# Side-chain swaps in a minibinder against an HxlR-type protein

The target is an HxlR-type helix-turn-helix domain-containing protein from Actinomycetes. Its site is mostly helical, with aliphatic and aromatic side chains alongside polar and charged ones.

Target sequence: MTDEQGSKYCESSVRATIDVIGGKWSMLVLWELLQSERRYADLQRHVGGISQKVLSSELRSLVGAGLVQREVVPAVPPEVTYRITDEGRSLRSVFAELHRWGSRTSEADGSRGADGAESPAR

Starting binder, 67 residues: SDAERRAEILREARRRLRAAGISPRITAFIIKALAFAMEFDRLSVDELRRKAGRFLDRVIRALRAAR

Predicted starting complex, target first:
């Protein structure tokens, strides 16, 4: 990668890549929900920089597409959480291939990316 | 032009995804992801076309396996 912006964005590969192009809110929202289910305020905080109007619109679209499920958790007061559906979880491969795309080594893409991405954090 | 050639890559990708039976909404998401990846990359348009083909091969395979 000869990109002059690579060093600014390499530390959180997928999220930084999405942030560069801006306005890709559905991808950022879906990426956060692939990590864990989240309440609305948590989601807005993790995505960062997204207005309430835009976040609400993206969530309605993702729920309508069957990629996200809205759930009311029994509590006082009731809490609303969002979670990825089984169909939405299949899009994890899209994010994996997006991450693979950002890696420039031809044969070692997956091993370098995998080593640096997530697996050791367990 | 490069912009026109990039747009053609995305149109072909959309056709492939539809032919693979991928829903319009998932197709739209994948096209956004591909367009994003191509915009971020500094490869020639010919290299982008080949890399986009591999990206689609892997994504379609993964989506079919997940059904």

All structures and outcomes here come from computed predictions of the interface, with nothing measured experimentally. The binder initially meets the target mainly through helices 2 and 3. Each variant applies swaps to the running best binder and is compared with it.

## T27->I/A52->L

Here T27->I/A52->L lowers predicted binding. Binder position 27 has no stable target contact either way. On helix 3, L52 still meets target W101, but the binder moves and its A37 loses a backbone hydrogen bond to that tryptophan. Leucine may crowd the ring. The starting design remains the running best.

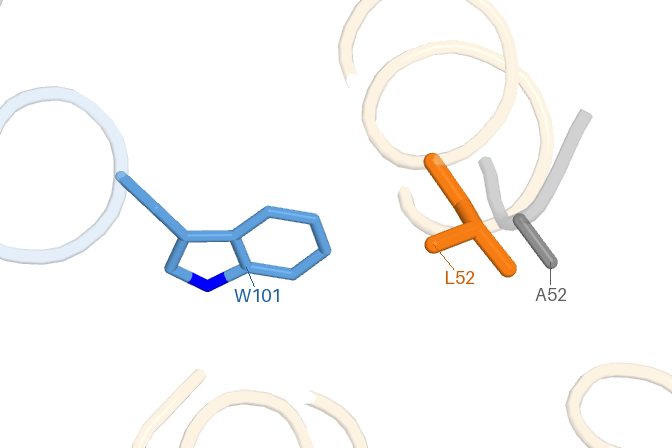
A52->L beside target W101, with the old side chain gray, the new one orange and the target blue. These views use one predicted model apiece and draw its polar contacts as dashes; the discussion ignores those that don't recur across predictions.

## I26->R/F29->I

The prediction for I26->R/F29->I is affinity-reducing. On helix 2, I26 lies against target L67, E87 and L91, whereas arginine only grazes S90. Binder F29 spans target M27, L30, L91, V94 and F95; isoleucine keeps just L91. Poorer coverage of this largely hydrophobic patch probably explains the loss.

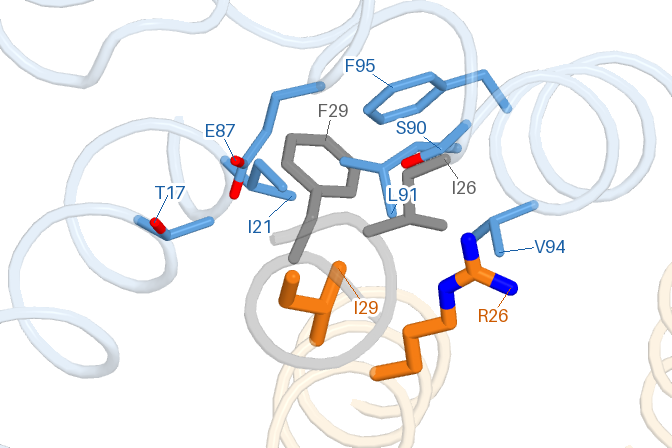
I26->R/F29->I with target E87, S90, L91, V94 and F95.

## L48->Y/F55->I

The call for L48->Y/F55->I is that predicted binding is sharply down. Both original helix 3 residues touch target W101, and F55 also meets target E97. The variant cannot be placed reliably, so disrupted packing around the tryptophan is only a possible cause.

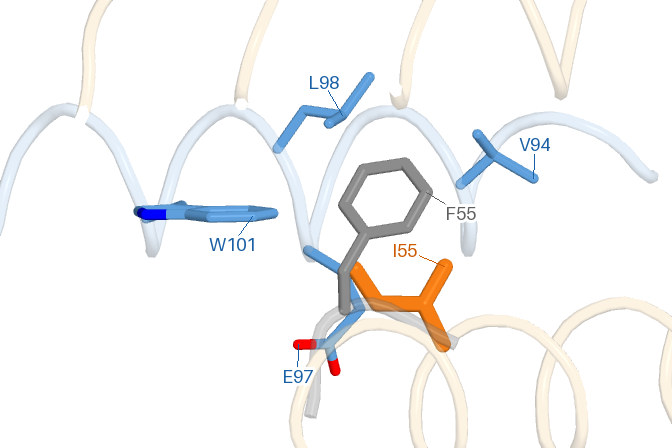
F55->I with target V94, E97, L98 and W101.

## F36->V/V59->Y

With F36->V/V59->Y, expected binding goes down. On helix 2, F36 reaches target T17, I18, I21 and M27, while the shorter valine retains only I21. On helix 3, Y59 keeps target V94 but trades E97 for S93. Either lost hydrophobic coverage or added bulk could be responsible.

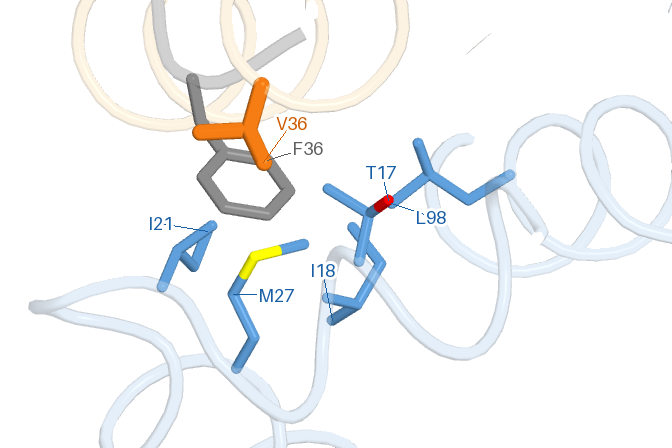
F36->V with target T17, I18, I21 and M27.

## F36->V/F55->V

In brief, F36->V/F55->V is predicted to be far worse. It removes the binder rings facing target I21 and M27 on one side and E97 and W101 on the other. No dependable binding arrangement emerges, leaving no new contacts to interpret.

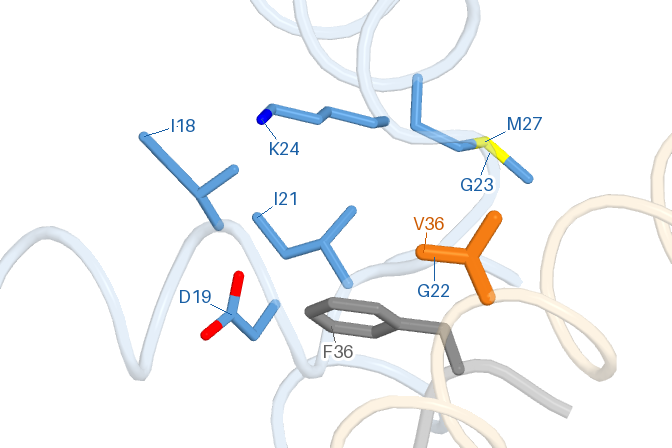
F36->V with target I18, I21, K24 and M27.

## I26->L/L63->E

The model says I26->L/L63->E weakens the interface. Binder L26 only brushes target S90, L91 and V94, suggesting that isoleucine's shape matters as well as its hydrophobicity. On helix 3, E63 exchanges packing against target S90 for a hydrogen bond to S93. The binder moves, and its R25, F29 and F36 lose target A65, M27 and I21, respectively.

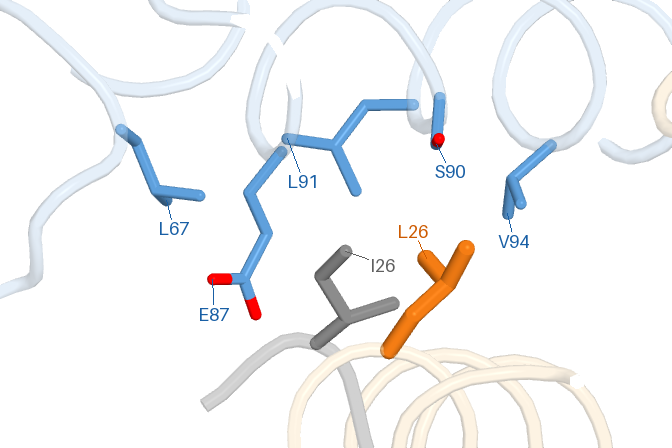
I26->L with target L67, E87, S90, L91 and V94.

## D41->E/L48->I

Here D41->E/L48->I keeps predicted binding about steady. The longer binder loop residue E41 preserves the hydrogen bond to target W101 and adds packing, while I48 largely withdraws from that ring. These effects may cancel. The starting design is still the running best.

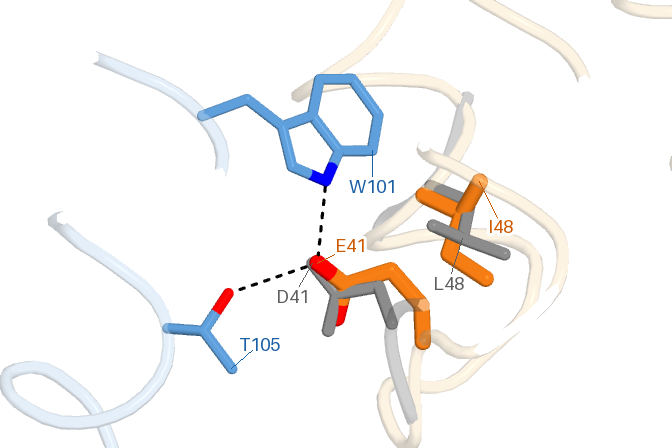
D41->E/L48->I near target W101 and T105, with the old binder overlaid on the new pose.

## R25->Q/F36->Y

The prediction for R25->Q/F36->Y is affinity-enhancing. On helix 2, Q25 keeps the contact with target A65 while shedding a positive charge. The binder repositions, with Y36 retaining target M27 but leaving T17, I18 and I21. The contacts do not explain the gain. This variant becomes the running best.

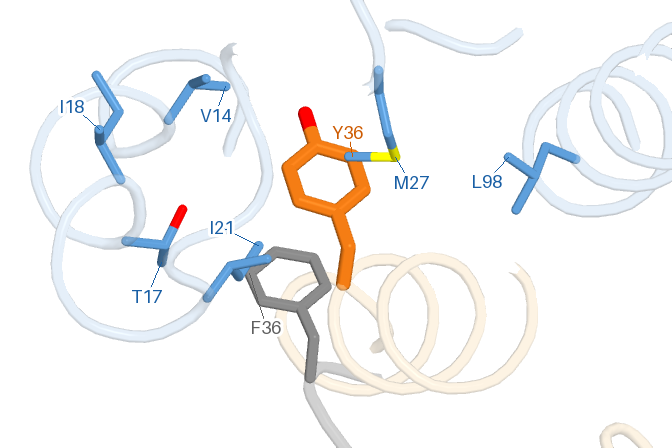
F36->Y with target T17, I18, I21 and M27.

## A37->V/V59->Y

The call for A37->V/V59->Y is that modelled binding is steeply down. On helix 2, V37 still touches target W101, and binder Y59 again trades target E97 for S93. Binder R58 gains a salt bridge to target E97, but L63 loses target S90. The larger side chains may keep the helices from seating closely.

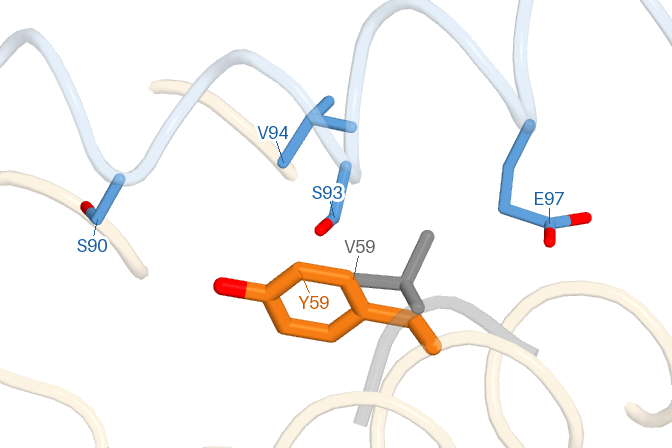
V59->Y near target S90, S93, V94 and E97, with the old binder overlaid on the new pose.

## I30->T/D41->S

With I30->T/D41->S, predicted binding goes up. On helix 2, T30 maintains the contact with target V94, and loop residue S41 maintains the hydrogen bond to target W101. Smaller side chains may let the binder settle differently, although the unchanged partners offer no clear explanation. Both swaps carry forward.

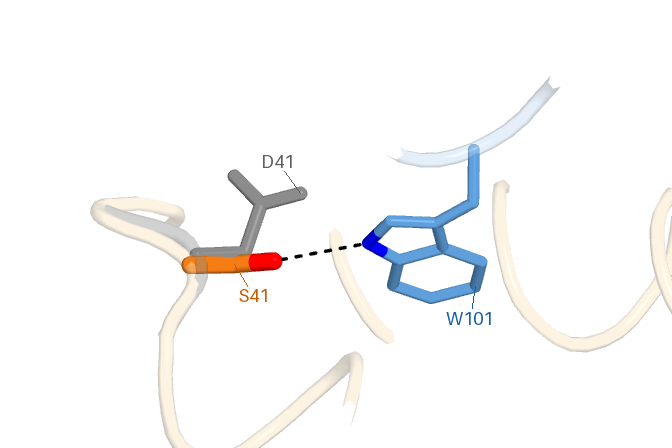
D41->S near target W101, with the old binder overlaid on the new pose.

## F55->M/R58->M

In short, F55->M/R58->M is predicted to be much worse. Binder F55 now contacts target E97, L98 and W101, and methionine gives up L98. On the same helix, M58 keeps target E97 but loses R100. Any relief from separating two arginines appears outweighed by lost packing.

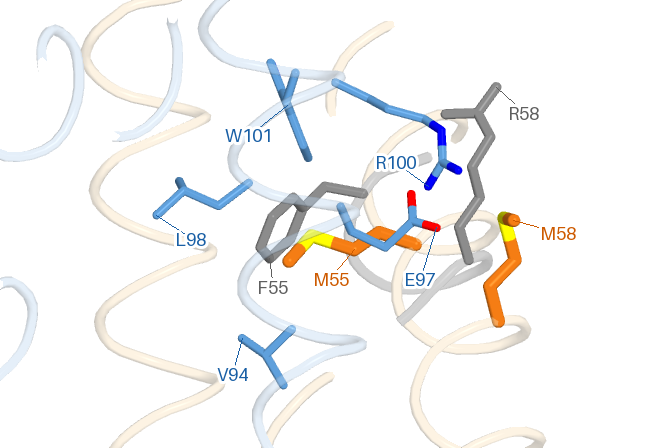
F55->M/R58->M with target E97, L98, R100 and W101.

## Y36->F/A62->Y

According to the model, Y36->F/A62->Y weakens the interface. Binder F36 keeps the tyrosine's current partners, target K24 and M27, and adds I21. On helix 3, Y62 rests against target S93, which alanine only skims, and hydrogen-bonds to target D3. These added contacts leave the decline unexplained.

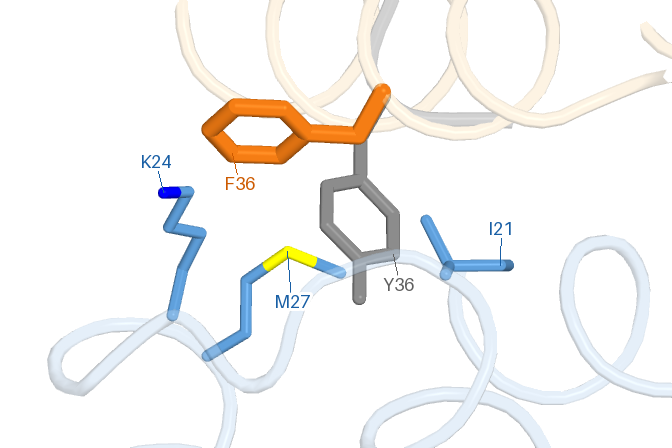
Y36->F near target I21, K24 and M27, with the old binder overlaid on the new pose.

## A33->V/F40->D

Here A33->V/F40->D raises predicted binding. On helix 2, A33 reaches only target L98, while valine adds M27 and V94, plausibly filling a hydrophobic gap. Loop residue D40 gives up phenylalanine's contact with target I21. As the binder adjusts, its F29 trades target V94 for S26, A52 gains target W101, S41 loses its hydrogen bond and F55 loses target L98. Both swaps join the running best.

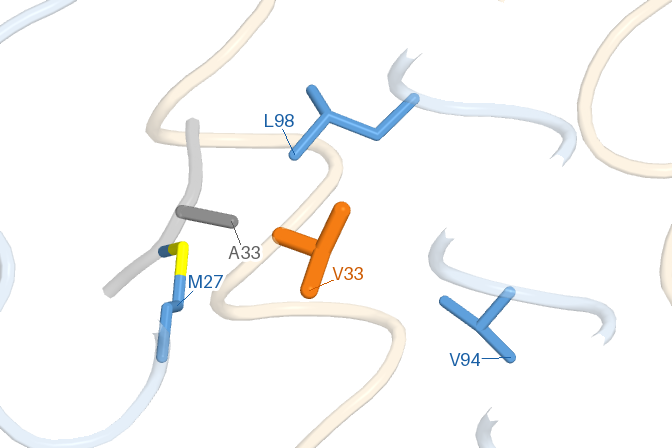
A33->V with target M27, V94 and L98.

## V33->L/A52->V

The prediction for V33->L/A52->V is strongly affinity-reducing. Binder L33 adds target F95 to valine's partners, and V52 still meets target W101. However, binder A37 loses its backbone hydrogen bond to W101, as in the variant containing A52->L. This recurrence suggests crowding at position 52, though leucine at 33 may contribute.

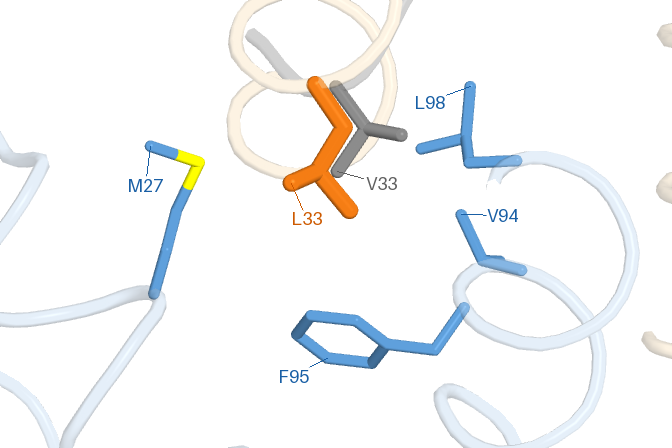
V33->L near target M27, V94, F95 and L98, with the old binder overlaid on the new pose.

## Q25->F/L43->R

The call for Q25->F/L43->R is that computed binding is far down. Binder F25 keeps target A65, and loop position 43, previously without a stable partner, forms a salt bridge to target E107. The binder shifts and its A52 loses target W101, so the new ion pair may come at the expense of overall fit.

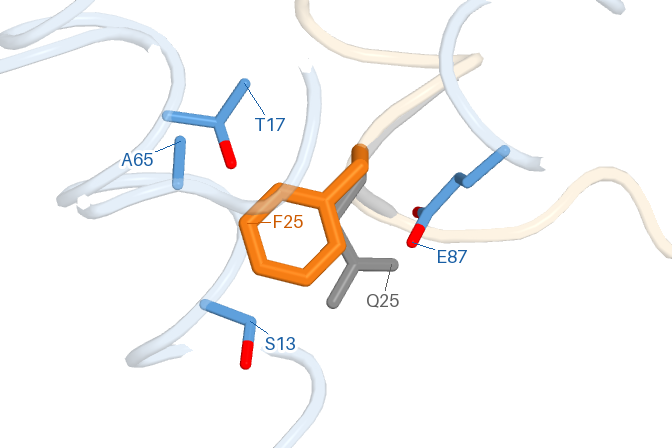
Q25->F with target S13, T17, A65 and E87.

## A37->M/R58->E

The model says A37->M/R58->E greatly weakens the interface. Binder M37 gains target L98 but forfeits the backbone hydrogen bond to W101. Binder E58 loses target R100 and places a negative charge beside E97. Crowding and repulsion are both plausible, and neither swap is kept.

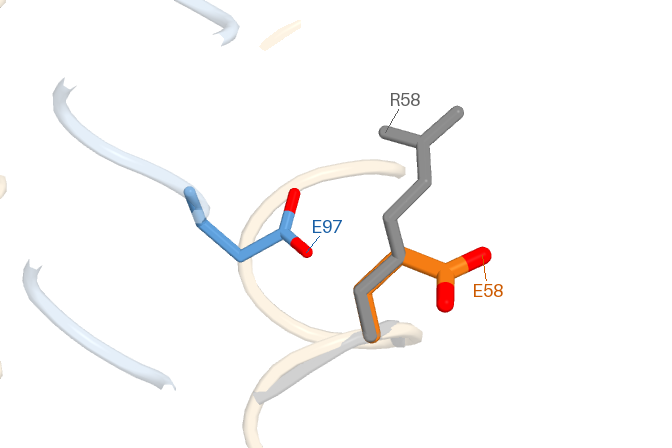
R58->E near target E97, with the old binder overlaid on the new pose.

## R25->Q/I30->T/A33->V/F36->Y/F40->D/D41->S

The overall best design combines these swaps. Its interface is confidently modelled, and its predicted binding is far better than that of the start.

Final sequence: SDAERRAEILREARRRLRAAGISPQITAFTIKVLAYAMEDSRLSVDELRRKAGRFLDRVIRALRAAR

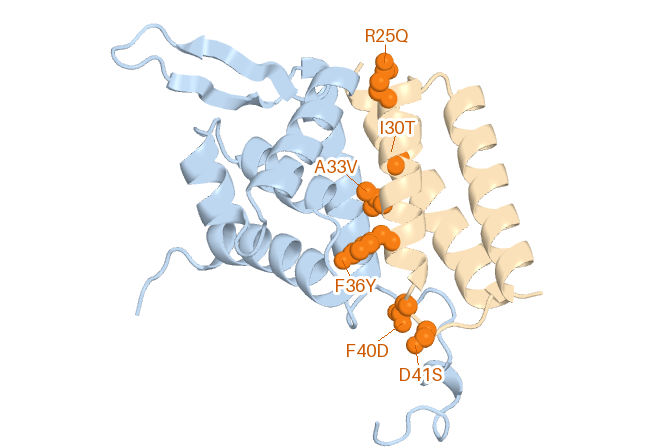
The final complex, with the target pale blue, the binder pale orange and side chains that differ from the start as orange spheres.

The predictions favor a binder that surrounds target W101, using L34, A37, M38, L48, K51, A52 and F55, with hydrogen bonds from A37 and K51. They also favor covering the hydrophobic surface around target M27, L91, V94 and L98 with branched I26 and V33 and aromatic F29 and Y36. Polar side chains are accommodated at binder positions 25, 30, 40 and 41, while R58, V59 and L63 line the target helix from S90 to R100.

Because the swaps come in pairs, individual preferences remain inferences. The predictions favor keeping alanine at binder positions 37 and 52, and disfavor removing the rings at 29, 36 or 55, placing tyrosine at 59, or putting an acid at 58 beside target E97. An added salt bridge or hydrogen bond does not by itself ensure better predicted binding.